Target, a glutaredoxin from Candidatus Marinimicrobia: MKEGLKREQNTKIDVKLFVTNLCPQCVIAIDRIDRIARNNKQIDVEIVNVSNGSAGAQQFEKLTDTPYFLIQEKYVVPGTSSENYILNALKTAGAIV

Starting antibody Fv: VH: QVQLVQSGAEVKKPGSSVKVSCKASGYTFTNYLIHWVRQAPGQGLEWMGWIYPGYDVIQYNEKFKGRVTITADKSTSTAYMELSSLRSEDTAVYYCARWDGNLDYWGQGTTVTVSS VL: DIQMTQSPSSLSASVGDRVTITCKASQNIGNELAWYQQKPGKAPKSLISSASSLQSGVPSRFSGSGSGTDFTLTISSLQPEDFATYFCQQVGVISVTFGQGTKVEIK

In silico complex, binder last:
């Protein structure tokens, strides 16, 4: 495939971060992903609150303990992961980090 | 028994700083958030921020960001709140409170009076 | 920011009356709402968590209801020790907001 065709397909990387209210580890995860997204506009971040009784808890199946990332609706990464681990997971999902 | 004991009342001049302490006992200090909440005379409750002493994770009410500093000393099981550049409208009772799904235990309050 | 609005700001009632206090959130907060009682010169005391869960040692005449944006604290038969100010409180992911309070006074 020619390089020109690859350059024309600039795919956004969807990242959901699942959190609960007043969770210290969730705050750390939010800070990390916000910084990563500011440095890479390919990454599109949504914070999903899955606290008991929330709309997020009704809409999404719980995949693991919060906080966690769901990257490209496929890759589940613990929210307690180091910044380097998160960056590597984003790279695997197609991000240029 | 869970107990939060705060430092005594303070009278301060405008432009100065105040540091209020909150000594916790009867539970594992590093496992719970400590919130700081103030109440001006005749007014409601105003949330200032919280700290998680286990990892020193802190959040501030944006209204106070830049003037408030919340810290914790794990060795003495004591949380601190320092408010700088005091003004007369900072006159209030300052509370610490433990978070466990709600604010279940409160300190006795520390009255800070800022006299002009 | 989420705003919490209590109604009424104050009320007068007699011992034995049914008292209802409402709290409205500016956004859907699910059931993440607490109620507190405060008497003059004292720290607040927790009454209800998660909109309707009564705290240990709180009399059964207190109840909470609601979800989403509209919440209610009810005292089914007011007692002399219930004359106080009541606050609702919501939590968000990182922050806390209190309602402005409802003062319950003796008639």

The site centres on the target's Asn21–Leu22 loop. On one side, Pro24, Gln25, Val27 and Ile28 lie in a helix and face the heavy chain. On the other, the strand residues Val19 and Asn49 and the loop around Ser51 face the light chain.

Antibody residues carry H: or L: and are numbered sequentially along each chain; target residues have no prefix. All structures and binding outcomes here are computed, not measured.

## Mutant 1

Can a mutant with H:Leu33Asn, H:Tyr55Asp and L:Ile94Tyr out-bind the starting design? Yes, it is predicted to, and it becomes the current lead.

H:Leu33 packs against Leu22 and Pro24, whereas asparagine hydrogen-bonds to the Leu22 backbone. H:Asp55 likewise replaces packing on Gln25 with a hydrogen bond. L:Tyr94 reaches Val27 and Ile30, where isoleucine only grazed the target. Together these gains seem to outweigh lost packing from H:Gln59 on Val27 and L:Val93 on Asn49.

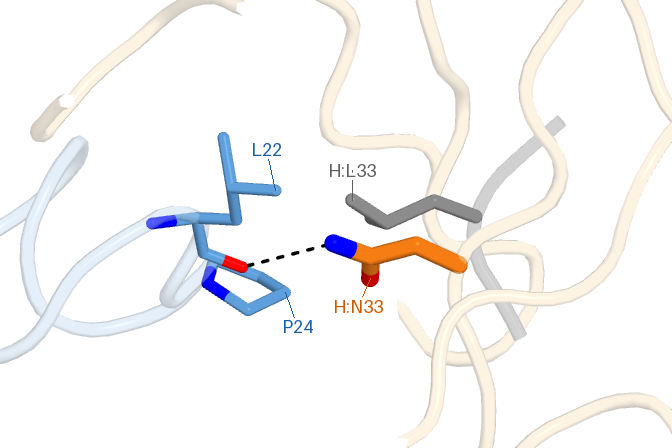
H:Leu33Asn beside Leu22 and Pro24, with the old side chain gray, the new one orange and target residues blue. The close-ups each come from a single predicted structure, whose polar contacts are dashed; the description keeps to bonds found in a majority of the models.

## Mutant 2

Do H:Gln59Trp and L:Gly92Tyr make the current lead a weaker binder? Yes, much weaker in the prediction.

Both positions gain packing, H:Trp59 against Val27 and L:Tyr92 against Asn49. However, L:Glu32 loses its hydrogen bond to Asn21, and L:Tyr94 leaves Val27. The new rings may displace more useful contacts.

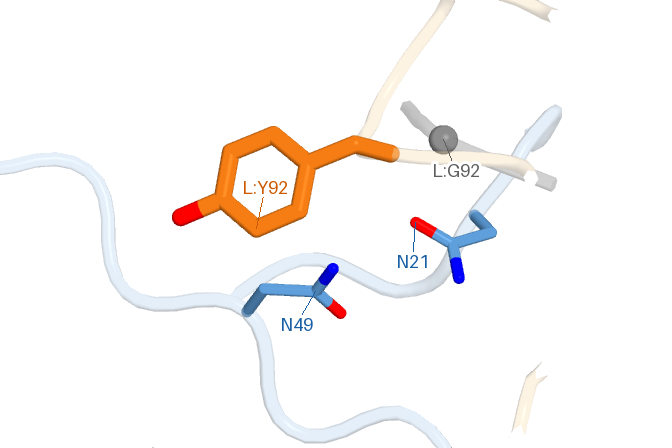
L:Gly92Tyr with Asn21 and Asn49.

## Mutant 3

How would you describe the impact of H:His35Met, L:Glu32Thr and L:Val91Arg on binding? Strongly negative, the prediction suggests.

No reliable complex emerges, so only the old contacts offer clues. L:Glu32 hydrogen-bonds to Asn21, which threonine may be too short to reach. L:Val91 rests on Asn21 and Leu22, probably a poor spot for a long, charged arginine. H:His35 only brushes Leu22.

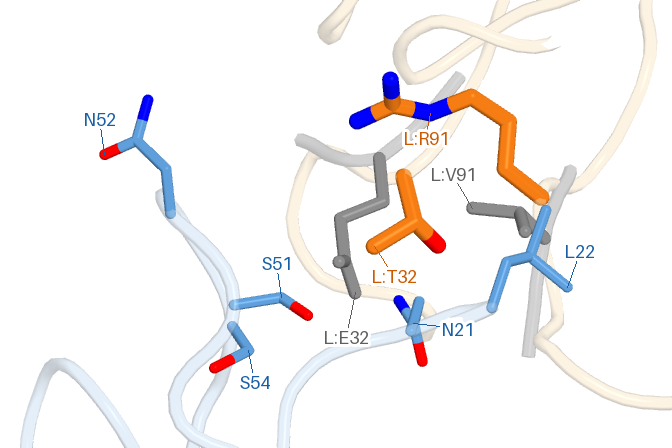
L:Glu32Thr and L:Val91Arg laid onto the earlier pose, near Asn21, Leu22 and Ser51.

## Mutant 4

Do H:Asp55Tyr, L:Val93Gly and L:Tyr94Val leave binding unchanged? No, predicted binding drops sharply.

The model cannot place this mutant with confidence. It gives up the aspartate that bonds to Gln25 and the ring that covers Val27 and Ile30. Glycine could still make L:Val93's backbone bonds to Asn21 and Leu22, but may leave CDR-L3 too flexible.

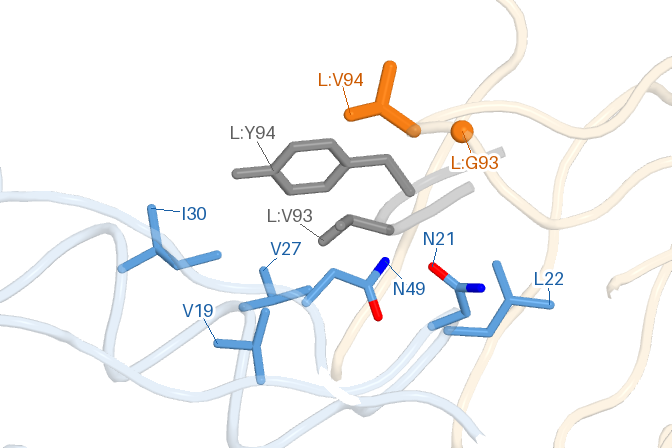
L:Val93Gly and L:Tyr94Val laid onto the earlier pose, near Asn21, Leu22, Val27 and Ile30.

## Mutant 5

Would you expect L:Gly30Arg, L:Asn31Phe and L:Tyr94Thr to improve, impair or maintain binding? They likely impair it severely.

The binding arrangement is again uncertain. In the current lead, L:Gly30 skims Gly53 and L:Asn31 bonds to it backbone to backbone, an approach that two bulky residues might obstruct. Threonine is also probably too small to replace L:Tyr94 on Val27 and Ile30.

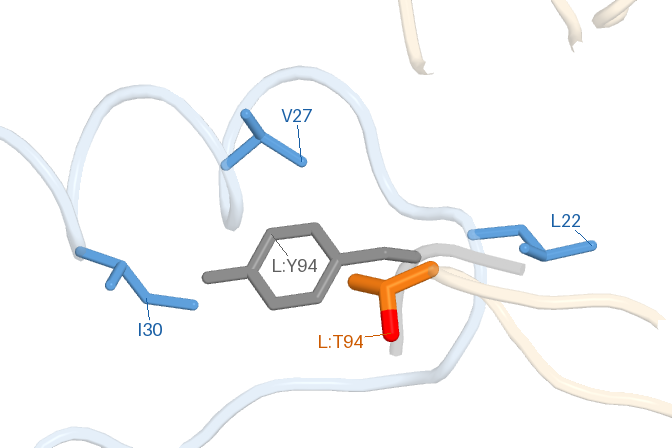
L:Tyr94Thr laid onto the earlier pose, near Leu22, Val27 and Ile30.

## Mutant 6

Can the H:Tyr52Ile, H:Asp55Ser mutant out-bind the current lead? No, it is predicted to fall far short.

There is no dependable structure to inspect. Isoleucine lacks the flat face that H:Tyr52 lays against Pro24, and serine is shorter than the aspartate that bonds to Gln25. Either change could loosen CDR-H2's hold on the helix.

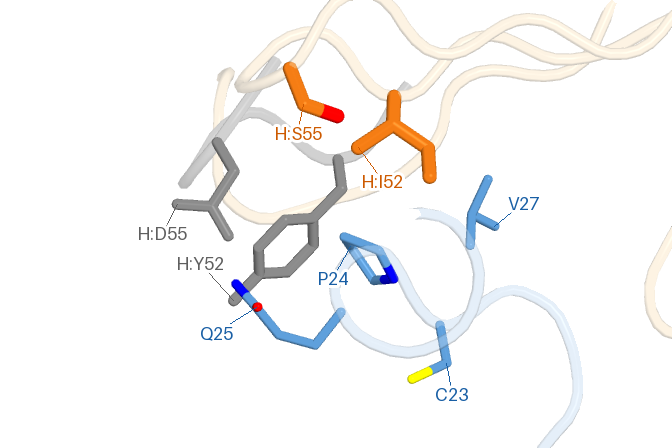
H:Tyr52Ile and H:Asp55Ser near Cys23, Pro24, Gln25 and Val27.

## Mutant 7

Do H:Trp99Phe, L:Val91Thr and L:Ser95Val weaken binding? Yes, the model expects it to be far weaker.

It finds no convincing pose. All three positions border Leu22: H:Trp99 and L:Val91 pack against it, and L:Ser95 just grazes it. A smaller ring and a polar hydroxyl plausibly make a poorer pocket for leucine.

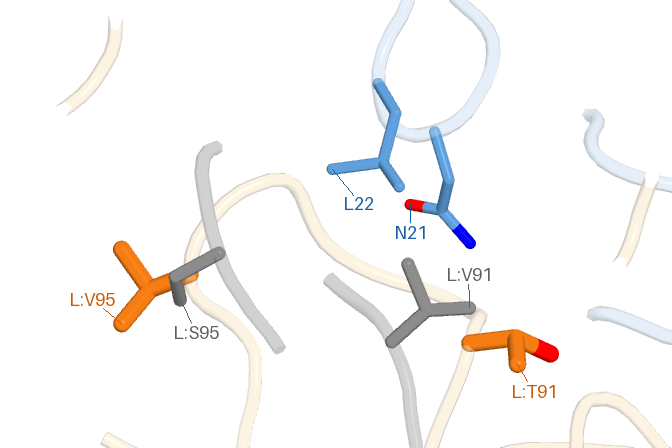
L:Val91Thr and L:Ser95Val laid onto the earlier pose, beside Asn21 and Leu22.

## Mutant 8

What impact do H:Val57Tyr, L:Val91Asn and L:Gly92Ile have on binding? A very negative one, most likely.

The modelled complex is too uncertain to show new contacts. H:Val57 nestles among Pro24, Val27 and Ile28, where tyrosine may fit less well. Asparagine removes L:Val91's nonpolar surface beside Leu22, while isoleucine adds branching at L:92, which had little contact with Asn21 and Leu22.

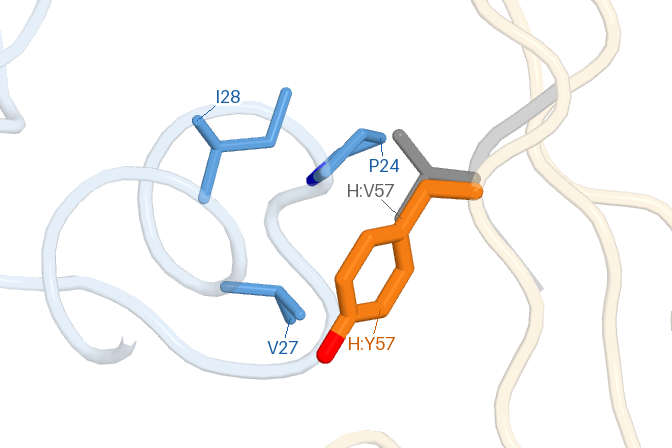
H:Val57Tyr laid onto the earlier pose, against Pro24, Val27 and Ile28.

## Mutant 9

Is binding unchanged by H:His35Pro and L:Tyr94Met? No, computed binding goes down a long way.

The contacts hardly explain this. Methionine keeps tyrosine's packing on Val27 and Ile30, H:Gln59 returns to Val27, and H:35 loses only a faint touch on Leu22. Proline, which has no backbone NH, may disturb the antibody's own fold.

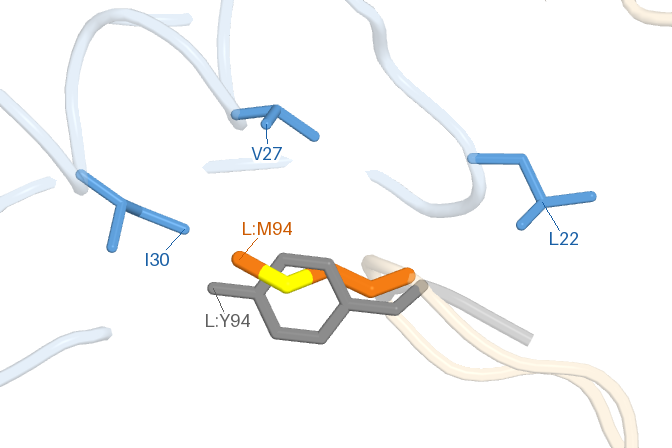
L:Tyr94Met with Leu22, Val27 and Ile30.

## Mutant 10

Should H:Leu103Phe, L:Asn31Gly and L:Gly92Gln improve, impair or maintain binding? They likely improve it, and all three enter the current lead.

L:Gln92 turns a marginal contact into a backbone-to-backbone hydrogen bond with Leu22. The backbone bond at L:31 shifts from Gly53 to Asn52, and H:Asp55 gains packing on Ile28. H:103 makes no lasting target contact before or after. The benefit may come from better-aligned loops, but no single mutation can be credited.

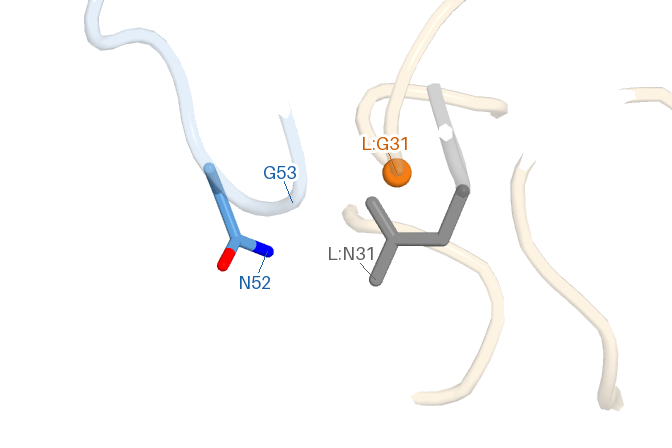
L:Asn31Gly beside Asn52 and Gly53.

## Mutant 11

Can H:Tyr52Phe, H:Asp55Glu and L:Glu32Phe produce a mutant that out-binds the current lead? No, it falls well short in the model.

H:Phe52 still packs on Pro24, but the longer H:Glu55 loses the Gln25 bond and barely meets Ile28. L:Phe32 exchanges the Asn21 bond for packing on Asn21, Asn49, Ser51 and Ser54. Backbone bonds from L:Gly31 to Asn52 and L:Val91 to Asn21 also disappear. An aromatic ring seems a poor substitute for hydrogen bonds on this polar patch.

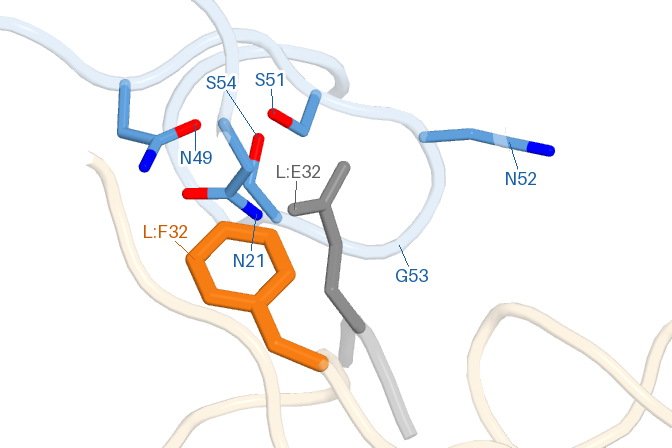
L:Glu32Phe near Asn21, Asn49, Ser51 and Ser54, with the old binder laid onto the new pose.

## Mutant 12

Do L:Ser50Asn and L:Val93Ile make the antibody a weaker binder? No, a stronger one by prediction, and the current lead takes up both.

Isoleucine keeps valine's backbone bonds to Asn21 and Leu22, and with one extra carbon it packs against the hydrophobic Val19. L:50 only brushes Asn52 as either residue. L:Ile93 is thus the likelier contributor, though it is not tested alone.

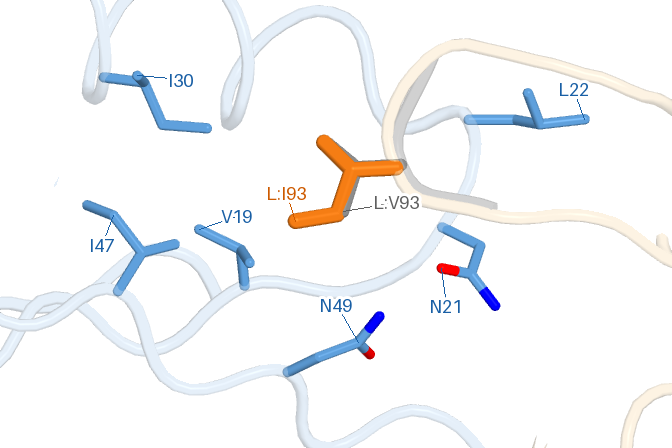
L:Val93Ile with Val19, Asn21 and Leu22.

## Mutant 13

How would you describe the effect of H:Trp99Tyr and L:Ile93Tyr on binding? Negative, most likely.

H:Tyr99 still packs on Leu22, though with a smaller ring. L:Tyr93 keeps isoleucine's contacts and adds Asn49, and L:Tyr94 regains contact with Ile30. Yet L:Gln92 loses its backbone bond to Leu22, perhaps because its larger neighbour shifts the loop.

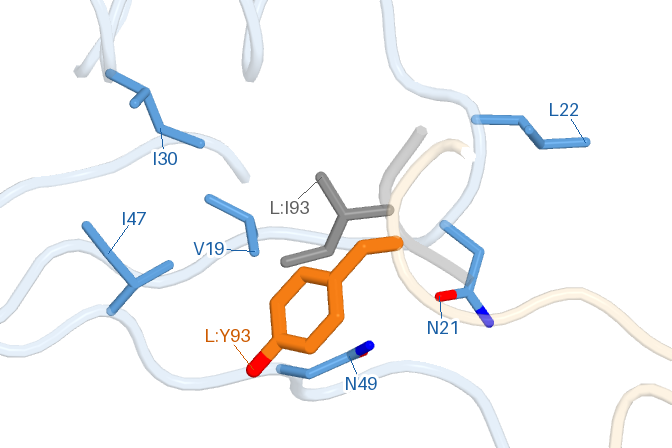
L:Ile93Tyr with Val19, Asn21, Leu22 and Asn49.

## Mutant 14

Do H:Asn33Asp and L:Ser95Phe leave binding as it is? No, predicted binding falls steeply.

H:Asn33's bond to the Leu22 backbone is gone, and aspartate only skims Leu22 and Pro24. If the partner is a backbone carbonyl, this makes sense: asparagine can donate a hydrogen bond, while charged aspartate cannot. L:Phe95 touches Leu22 as faintly as serine, and new packing of L:Ile93 on Asn49 apparently fails to compensate.

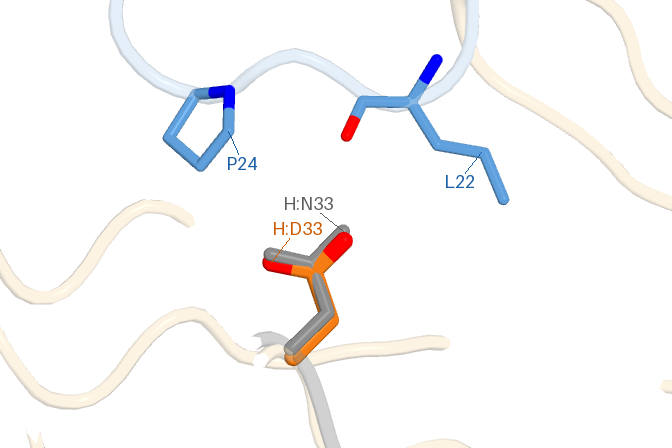
H:Asn33Asp beside Leu22 and Pro24.

## Mutant 15

Would you estimate that H:Val57Tyr, L:Gly30Ser and L:Ile93Tyr improve, impair or maintain binding? They likely impair it greatly.

H:Tyr57 keeps valine's partners, and L:Tyr93 adds Ile47 and Asn49. Where glycine made only light contact, L:Ser30 bonds to the Gly53 and Ala55 backbones and packs on Ser54. L:Gly31 gains a bond to Gly53, and L:Asn50 packs on Asn52. But H:Asp55 leaves Ile28, and L:Gln92 loses its Leu22 bond, as with the previous L:Tyr93 mutant. Those losses only partly explain so large a drop.

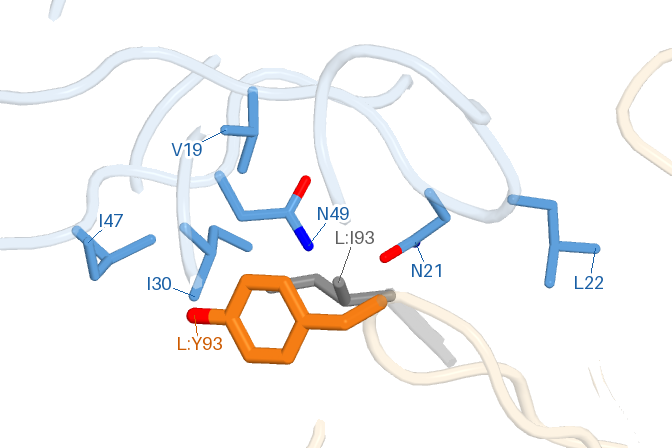
L:Ile93Tyr with Val19, Leu22, Ile47 and Asn49.

## What the target wants

Mutant 12 is the best design overall, with a confidently modelled interface and predicted binding far better than the start. It carries H:Leu33Asn, H:Tyr55Asp, H:Leu103Phe, L:Asn31Gly, L:Ser50Asn, L:Gly92Gln, L:Val93Ile and L:Ile94Tyr.

Final sequence: VH: QVQLVQSGAEVKKPGSSVKVSCKASGYTFTNYNIHWVRQAPGQGLEWMGWIYPGDDVIQYNEKFKGRVTITADKSTSTAYMELSSLRSEDTAVYYCARWDGNFDYWGQGTTVTVSS VL: DIQMTQSPSSLSASVGDRVTITCKASQNIGGELAWYQQKPGKAPKSLISNASSLQSGVPSRFSGSGSGTDFTLTISSLQPEDFATYFCQQVQIYSVTFGQGTKVEIK

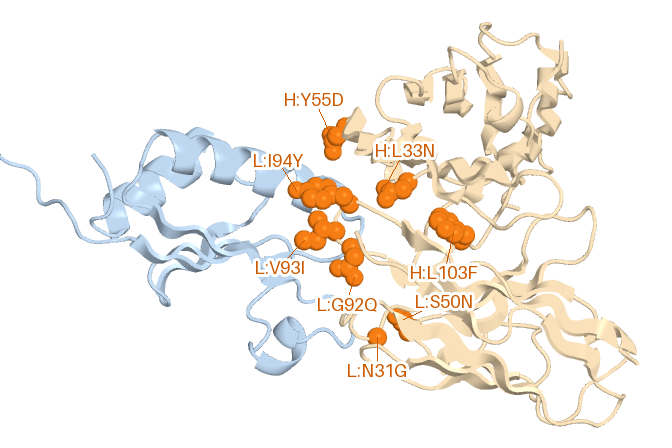
The final complex, with the target pale blue, the binder pale orange and side chains that differ from the start as orange spheres.

The predictions favor enclosing Leu22 with H:His35, H:Trp50, H:Trp99, L:Val91 and L:Val96, while hydrogen-bonding to its backbone through the H:Asn33 side chain and the L:92 and L:93 backbones. Asn21 takes bonds from L:Glu32 and the L:91 and L:93 backbones, and the L:Gly31 backbone pairs with Asn52.

Along the helix, they favor a ring at H:52 on Pro24, a compact valine at H:57, a short aspartate at H:55 for Gln25 and tyrosine at L:94 over Val27. Val19 suits a medium-sized aliphatic residue at L:93.

They disfavor designs with polar residues at L:91, aspartate at H:33, smaller rings at H:99, or aromatics at H:57, L:32, L:92 and L:93. Because every mutant combines mutations, these preferences remain inferences. Above all, they warn against adding packing at the cost of hydrogen bonds to Asn21 and Leu22.